# Shaping a nanobody against Cas6

The target is Cas6 from Heimdallarchaeum, a member of the endoribonuclease family that processes CRISPR RNA. Its site combines a partly hydrophobic helix with neighbouring strands.

Target sequence: MRLKIFVEKVTDGPLNFNYQHWLASAILRKISESKKEVSQRLHRKTKFKYYNFSNLIIEKKQVSKKGLYFKEAFFYFVSIDNDFLDGLATGVFKDLKFHLGAQQFIVKRIKVEDNEDIKSECTLRTLSPVYTKTLRKNKEGKLKPYDLTPKDLKFNENLHRNLLERYYRYYGRKPKQDFFEITKIHTLKLMRVLIKNSYRRCTLMTFDVQAGKELLEFAYNTGLGEKTGLGFGCIEVVE

Starting nanobody: EVQLVESGGGLVQAGGSLRLSCVASGITIGNNPLAWYRQPPGNERDWVATIIQDRANYADSVKGRFTVSRDNAKNTLYLQMNSLEPEDTATYYCWDLEYGIWGQGTLVTVSS

Structure prediction before any mutation:
Amino acid sequence: MRLKIFVEKVTDGPLNFNYQHWLASAILRKISESKKEVSQRLHRKTKFKYYNFSNLIIEKKQVSKKGLYFKEAFFYFVSIDNDFLDGLATGVFKDLKFHLGAQQFIVKRIKVEDNEDIKSECTLRTLSPVYTKTLRKNKEGKLKPYDLTPKDLKFNENLHRNLLERYYRYYGRKPKQDFFEITKIHTLKLMRVLIKNSYRRCTLMTFDVQAGKELLEFAYNTGLGEKTGLGFGCIEVVE
Amino acid sequence: EVQLVESGGGLVQAGGSLRLSCVASGITIGNNPLAWYRQPPGNERDWVATIIQDRANYADSVKGRFTVSRDNAKNTLYLQMNSLEPEDTATYYCWDLEYGIWGQGTLVTVSS
Repeated sequence: MRLKIFVEKVTDGPLNFNYQHWLASAILRKISESKKEVSQRLHRKTKFKYYNFSNLIIEKKQVSKKGLYFKEAFFYFVSIDNDFLDGLATGVFKDLKFHLGAQQFIVKRIKVEDNEDIKSECTLRTLSPVYTKTLRKNKEGKLKPYDLTPKDLKFNENLHRNLLERYYRYYGRKPKQDFFEITKIHTLKLMRVLIKNSYRRCTLMTFDVQAGKELLEFAYNTGLGEKTGLGFGCIEVVE
Repeated sequence: EVQLVESGGGLVQAGGSLRLSCVASGITIGNNPLAWYRQPPGNERDWVATIIQDRANYADSVKGRFTVSRDNAKNTLYLQMNSLEPEDTATYYCWDLEYGIWGQGTLVTVSS
């Protein structure tokens, strides 16, 4: 299930282009303040999270060197676990206000969006950057992190393996059809996003995919790639 | 015109029960995120309960005593209030967060 969360920017200043980590903090704070039991689950140190969220989607904006000027935006919060959905909504009901750096926001509306009937062949679009990495040997023969892009042969393989591992850990079983293949990329934008202490190379794309229906539904409800609990890899179906 | 209209408020003795209704017109409440709030005399509006689809969540102060439900056939949100206490005295409001609208409120007075 997914919540569409409409927000209004009540301050007139620019929003910094690198706001994603502030959005992650604001979302996690709302969930954390909702209920003691949900807060405890949220703060457990686990490899995988079963919630995800998009970047801000801003239809009417002015881009400047200082950042983004706008009045209205929305974002999606998605989860396969109703405790996190209800936790976010409850946190919002308790306090409609939040901050992203120096900019102040108020939640105006929340819409429940019904699950998509996701077909095994479809076109998807990222609503937040996809992150996945591998280890590569450098010139000295040492293994170092390498941030994958769709140009890398391992990009598809790593997304598939990550999705299958997350699926298996959640359900305790394999999906009926275990395949995942990006067949065409319509648009591609590489970007650097701050994760902890370093900028990591991430991918925004619109793409055609062939995959098992259960895997695609799981990706739709939990995100695609790594760091989905920090808002990476949120996807939508393109009509 | 889109409206939410609360009803069922009144005077009740401590330990009693009331059922509040919030009837929607001009919209279908469906599976919308809906909530009950209350405003005690001279105080700010406090969250009471939320319903998303058929899942309910409650403020600690009312948990186990209050039950929220909806009837989509009647386009109505309910709040069943049991074991009422004088501290439950407030004007009760319903909120449809999808449309961003509030009702007019209904007064509940709980006497000792």

The helix includes target residues N82, D86 and F93, and K108 to V112 lie on a strand alongside it. Numbering is sequential along each chain, not by an antibody scheme, and all substitutions are in the binder. Every structure and outcome here is a computed prediction, not an experimental measurement.

## The binder's loops against the helix and strand

Problem: What comes of N to Y at position 57 and L to K at position 97? N57, in CDR2, hydrogen-bonds to target K35, while L97, in CDR3, rests on target F93 and I110.

Solution: The variant ranks far worse than the start. Y57 hydrogen-bonds to target D86, and K97 only grazes target K108 and R109. Trading hydrophobic packing for a positive charge near other positive charges probably contributes.

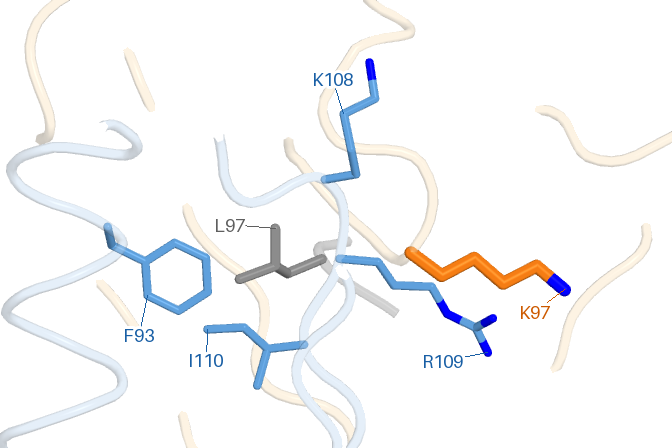
L to K at position 97, with the old side chain gray, the new one orange, and target F93, K108, R109 and I110 blue. Here and below, any dashes link polar atoms that lie close in one sampled model; the text follows the consensus of the predictions, so the two can differ.

Problem: Binder R55, in CDR2, touches target N82 and forms a salt bridge with target D86, while G100, in CDR3, brushes target K108. How do R to I at position 55 and G to S at position 100 fare?

Solution: They rank far worse. No reliable pose emerges, so contacts cannot explain the result, although isoleucine cannot make a salt bridge.

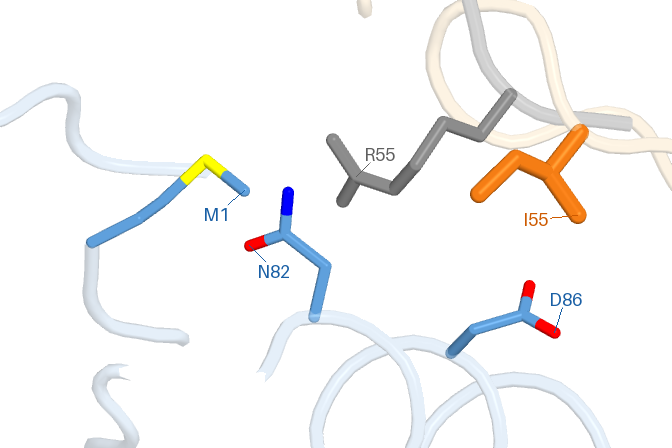
R to I at position 55, with target M1, N82 and D86.

Problem: What about R to E at position 55, the partner of target D86, with L to I at position 97, over target F93 and I110?

Solution: This step also ranks far worse. I97 keeps both contacts and makes a backbone hydrogen bond with target I110, but E55 puts a negative charge beside target D86. Repulsion in place of attraction is the likely cost.

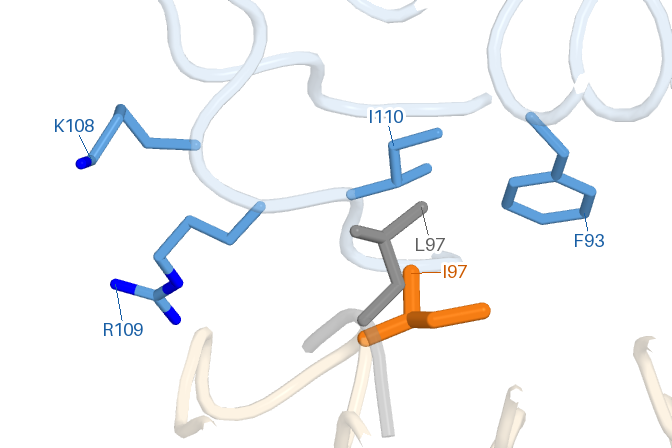
L to I at position 97, near target F93 and I110.

Problem: Binder L34, in CDR1, hardly reaches target F93, whereas L97 lies against it and target I110. What follows from L to Y at position 34 and L to Y at position 97?

Solution: The pair ranks worse. Y34 stays marginal, Y97 meets target F93 and L96, and binder A35 and Y37 lose their packing against F93. The larger rings may disturb the fit there.

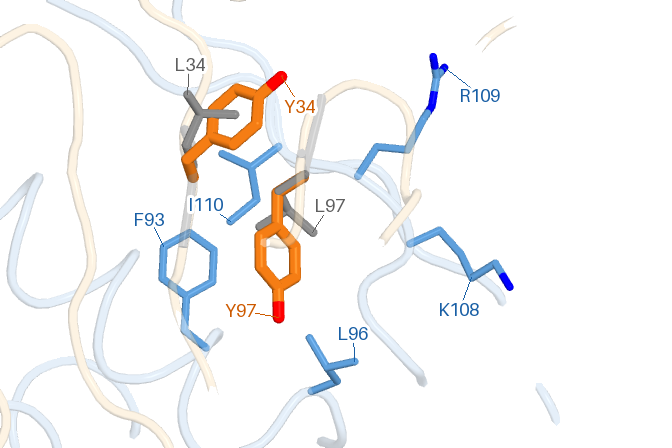
L to Y at positions 34 and 97, with target F93, L96 and I110.

Problem: How does the design respond to R to H at position 55 and W to Y at position 95? R55 pairs with target D86, and W95, in CDR3, leans on target F93.

Solution: It ranks far worse. Y95 still contacts target F93, but H55 scarcely reaches target D86. Histidine, shorter and mostly neutral, is probably a poor stand-in for arginine.

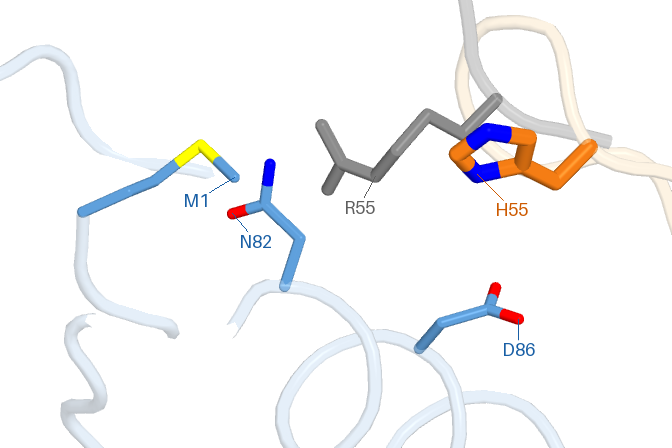
R to H at position 55, near target N82 and D86.

Problem: Binder A35, in CDR1, touches target F93, and L97 spans target F93 and I110. What happens with A to T at position 35 and L to K at position 97?

Solution: The result ranks far worse, with no dependable pose to interpret. Both variants carrying K97 fare badly, which suggests that charge is unwelcome here, though neither isolates it.

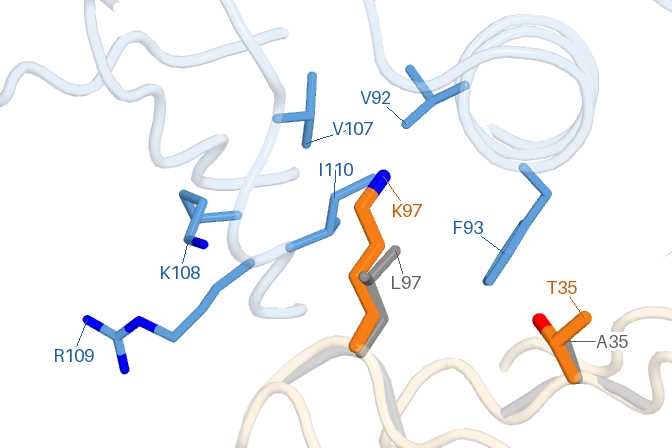
L to K at position 97 and A to T at position 35, laid onto the earlier design's pose near target F93 and I110.

Problem: What do L to M at position 34 and I to L at position 52 do? L34 skims target F93, and I52, in CDR2, contacts target D86.

Solution: This step ranks better, and both substitutions enter the best design so far. M34 remains peripheral, while L52 adds contacts with target L3 and L85. Leucine branches farther from the backbone, which may help it reach these hydrophobic residues.

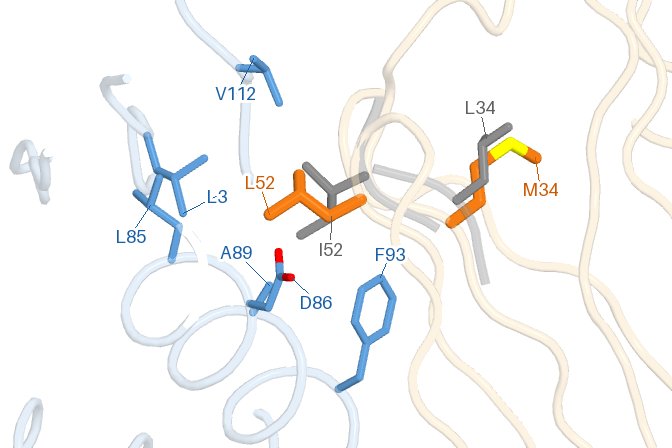
I to L at position 52 and L to M at position 34, with target L3, L85, D86 and F93.

## The strand edge and the neighbouring hydrophobic patch

Problem: Binder P33, in CDR1, sits against target F93, I110 and V112, and G100 just reaches target K108. Where do P to F at position 33 and G to D at position 100 lead?

Solution: The variant ranks worse than the best design so far. D100 contacts target R109, F33 trades target V112 for A89, and binder L52 loses target L85 and D86. The ring may nudge CDR2 off the helix.

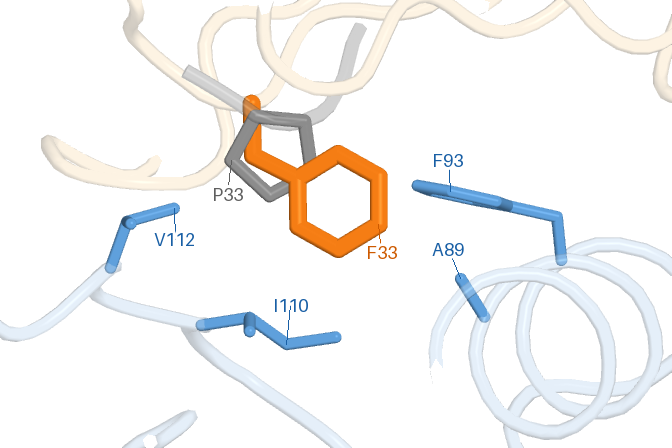
P to F at position 33, among target A89, F93, I110 and V112.

Problem: What results from Q to G at position 53 and G to N at position 100? Q53, in CDR2, touches target M1, and G100 brushes target K108.

Solution: The design ranks better, and both are kept. G53 has no lasting contact, but N100 hydrogen-bonds to the backbone of target K108. Binder N31 and the backbone of binder E98 gain hydrogen bonds to target D114 and R109, respectively. These polar links plausibly outweigh the lost contact.

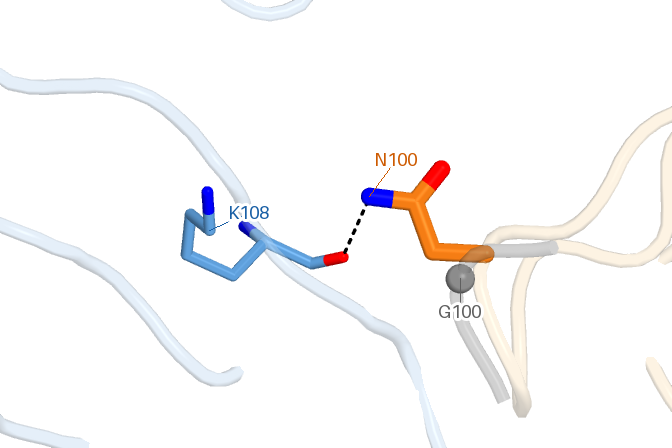
G to N at position 100, beside target K108.

Problem: Binder P33 meets target F93, I110 and V112, while L52 now lies among target M1, L3, L85 and D86. How do P to I at position 33 and L to Q at position 52 compare?

Solution: They rank far worse, and the pose is too uncertain to show why. Losing proline's rigidity or placing an amide among hydrophobic residues could each be costly.

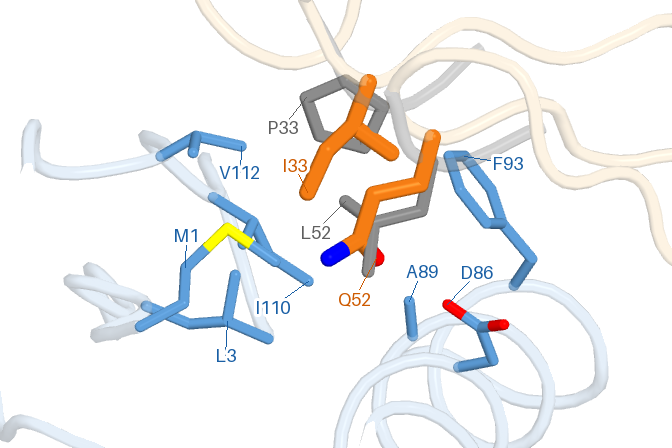
L to Q at position 52 and P to I at position 33, with target L3, D86, F93 and I110.

Problem: What about T to Q at position 50 and L to Y at position 52? T50, in CDR2, touches target T90 and F93, and L52 covers the patch around target L3 and L85.

Solution: This pair ranks far worse. Q50 hydrogen-bonds to target T90 and Y52 to target D86, yet binder N31 and N100 lose their hydrogen bonds. Extra bulk at the helix may shift the binder, so added local contacts can mislead.

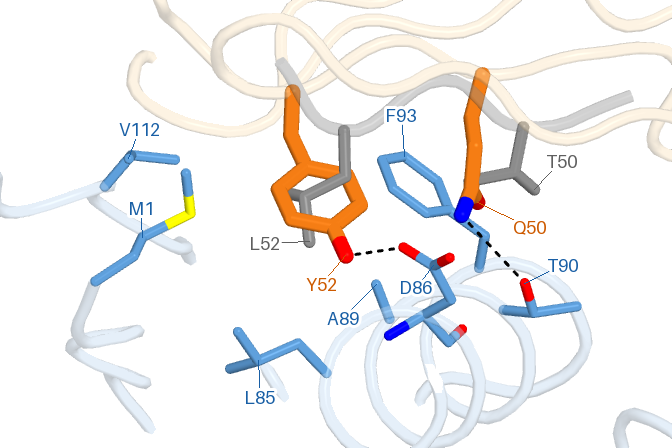
L to Y at position 52 and T to Q at position 50, near target D86, A89, T90 and F93.

Problem: Binder N57 hydrogen-bonds to target K35, and E98, in CDR3, touches target K111 while its backbone bonds to target R109. What follows from N to T at position 57 and E to T at position 98?

Solution: The variant ranks better and becomes the best design so far. T57 rests against target K35, and T98 keeps the R109 bond while adding one to the backbone of target I110. A short hydroxyl side chain seems to suit the strand edge, though either substitution could be responsible.

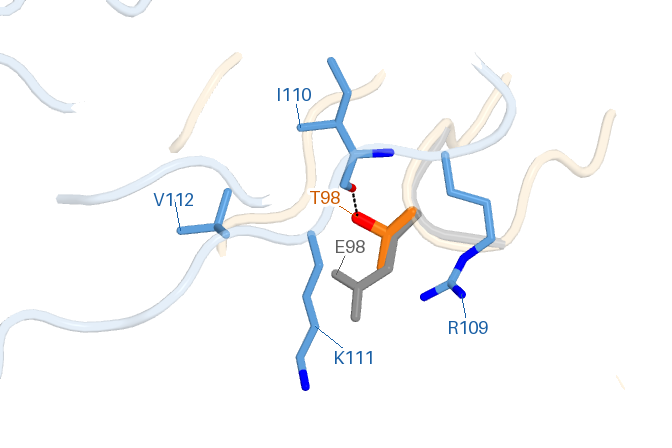
E to T at position 98, along target R109, I110, K111 and V112.

## The helix face around target F93

Problem: What is the effect of T to M at position 50 and T to Y at position 98? T50 contacts target T90 and F93, and T98 hydrogen-bonds to target R109 and I110.

Solution: Together they rank worse. M50 reaches target D86, A89 and F93, while Y98 lies on target I110 and K111 without threonine's hydrogen bonds. The new packing apparently fails to compensate.

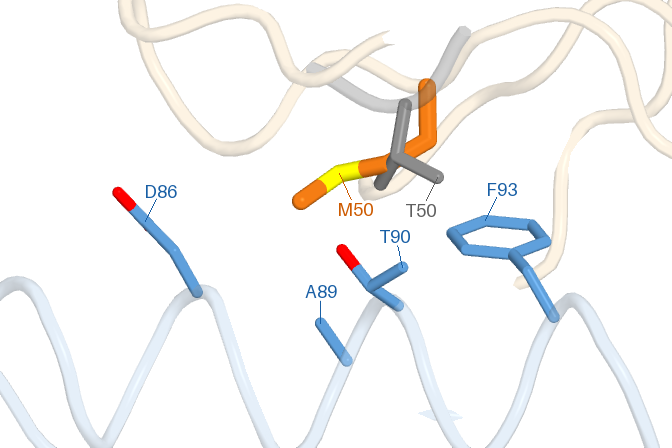
T to M at position 50, facing target D86, A89, T90 and F93.

Problem: Binder M34 grazes target F93, and A35 sits directly against it. How do M to Y at position 34 and A to F at position 35 fare?

Solution: They rank far worse. Y34 makes no steady contact, and F35 meets target A89 and F93. Binder P33 and T50 lose touch with F93, and binder Y37 loses its hydrogen bond to that residue's backbone. The new ring probably takes up room that target F93 needs.

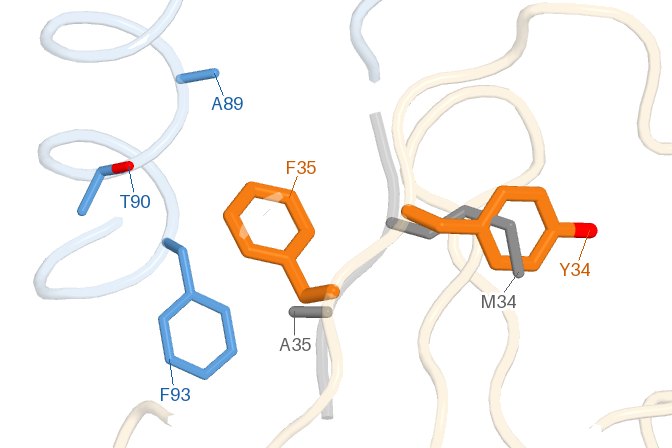
A to F at position 35 and M to Y at position 34, with target A89, T90 and F93.

Problem: What comes of T to L at position 50 and N to Q at position 100? T50 adjoins target T90 and F93, and N100 bonds to the backbone of target K108.

Solution: This step ranks far worse. L50 adds target A89 and Q100 bonds to the backbones of target V107 and K108, but binder R55 loses packing against target D86 and binder L97 loses its backbone bond with target I110. Every larger residue tried at position 50 accompanies a decline, hinting at limited space.

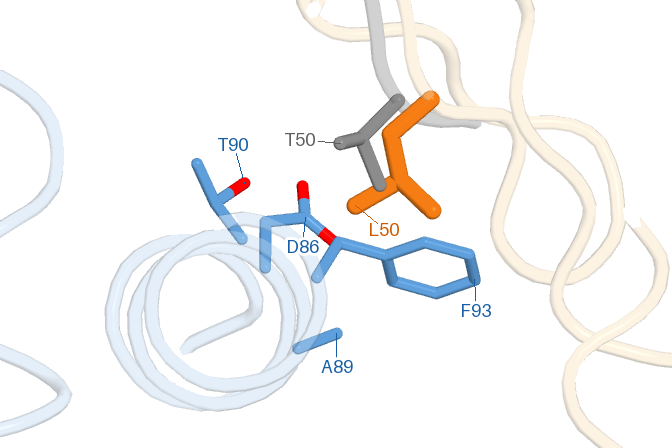
T to L at position 50, against target A89, T90 and F93.

Problem: Binder A35 touches target F93, and R55 forms the salt bridge with target D86. What happens with A to I at position 35 and R to I at position 55?

Solution: The design ranks far worse. I55 touches target M1 and N82, with no salt bridge. I35 contacts target F93, but binder P33 and T50 lose it and the hydrogen bond from binder Y37 disappears. This echoes F35 and again suggests crowding.

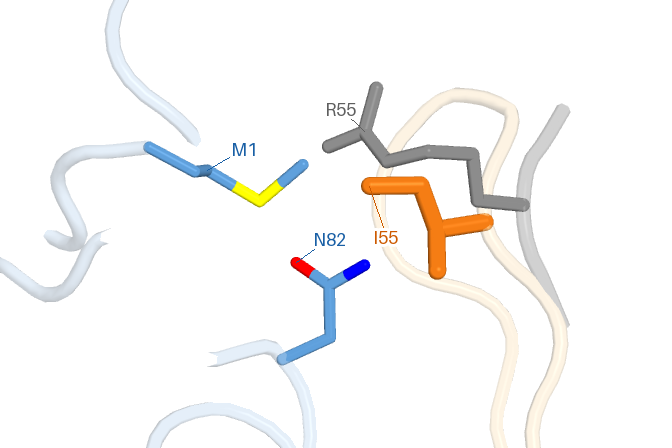
R to I at position 55, with the old binder laid onto the new pose near target M1 and N82.

## The whole interface

The best design overall comes from the step that places threonine at positions 57 and 98. It also carries M34, L52, G53 and N100, and it ranks far better than the start, with a confidently predicted interface.

Final nanobody: EVQLVESGGGLVQAGGSLRLSCVASGITIGNNPMAWYRQPPGNERDWVATILGDRATYADSVKGRFTVSRDNAKNTLYLQMNSLEPEDTATYYCWDLTYNIWGQGTLVTVSS

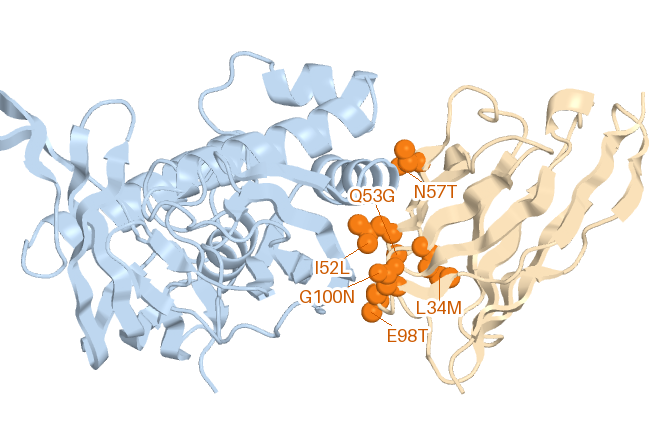
The final complex, with the target pale blue, the binder pale orange and side chains that differ from the start as orange spheres.

The predictions favor a binder that surrounds target F93 with compact P33, A35 and T50 and hydrophobic W95 and L97, while framework Y37 bonds to its backbone and W47 covers target T90 and K94. They favor arginine at position 55 opposite target D86, leucine at 52 against target L3 and L85, and threonine at 57 beside target K35. Along the strand, short polar side chains at 98 and 100 supply hydrogen bonds to the target's backbone.

Because the substitutions come in pairs, these individual preferences are inferences. The predictions argue against bulk at binder positions 33, 35 and 50, charge at 97, large polar residues at 52, and giving up the salt bridge at 55.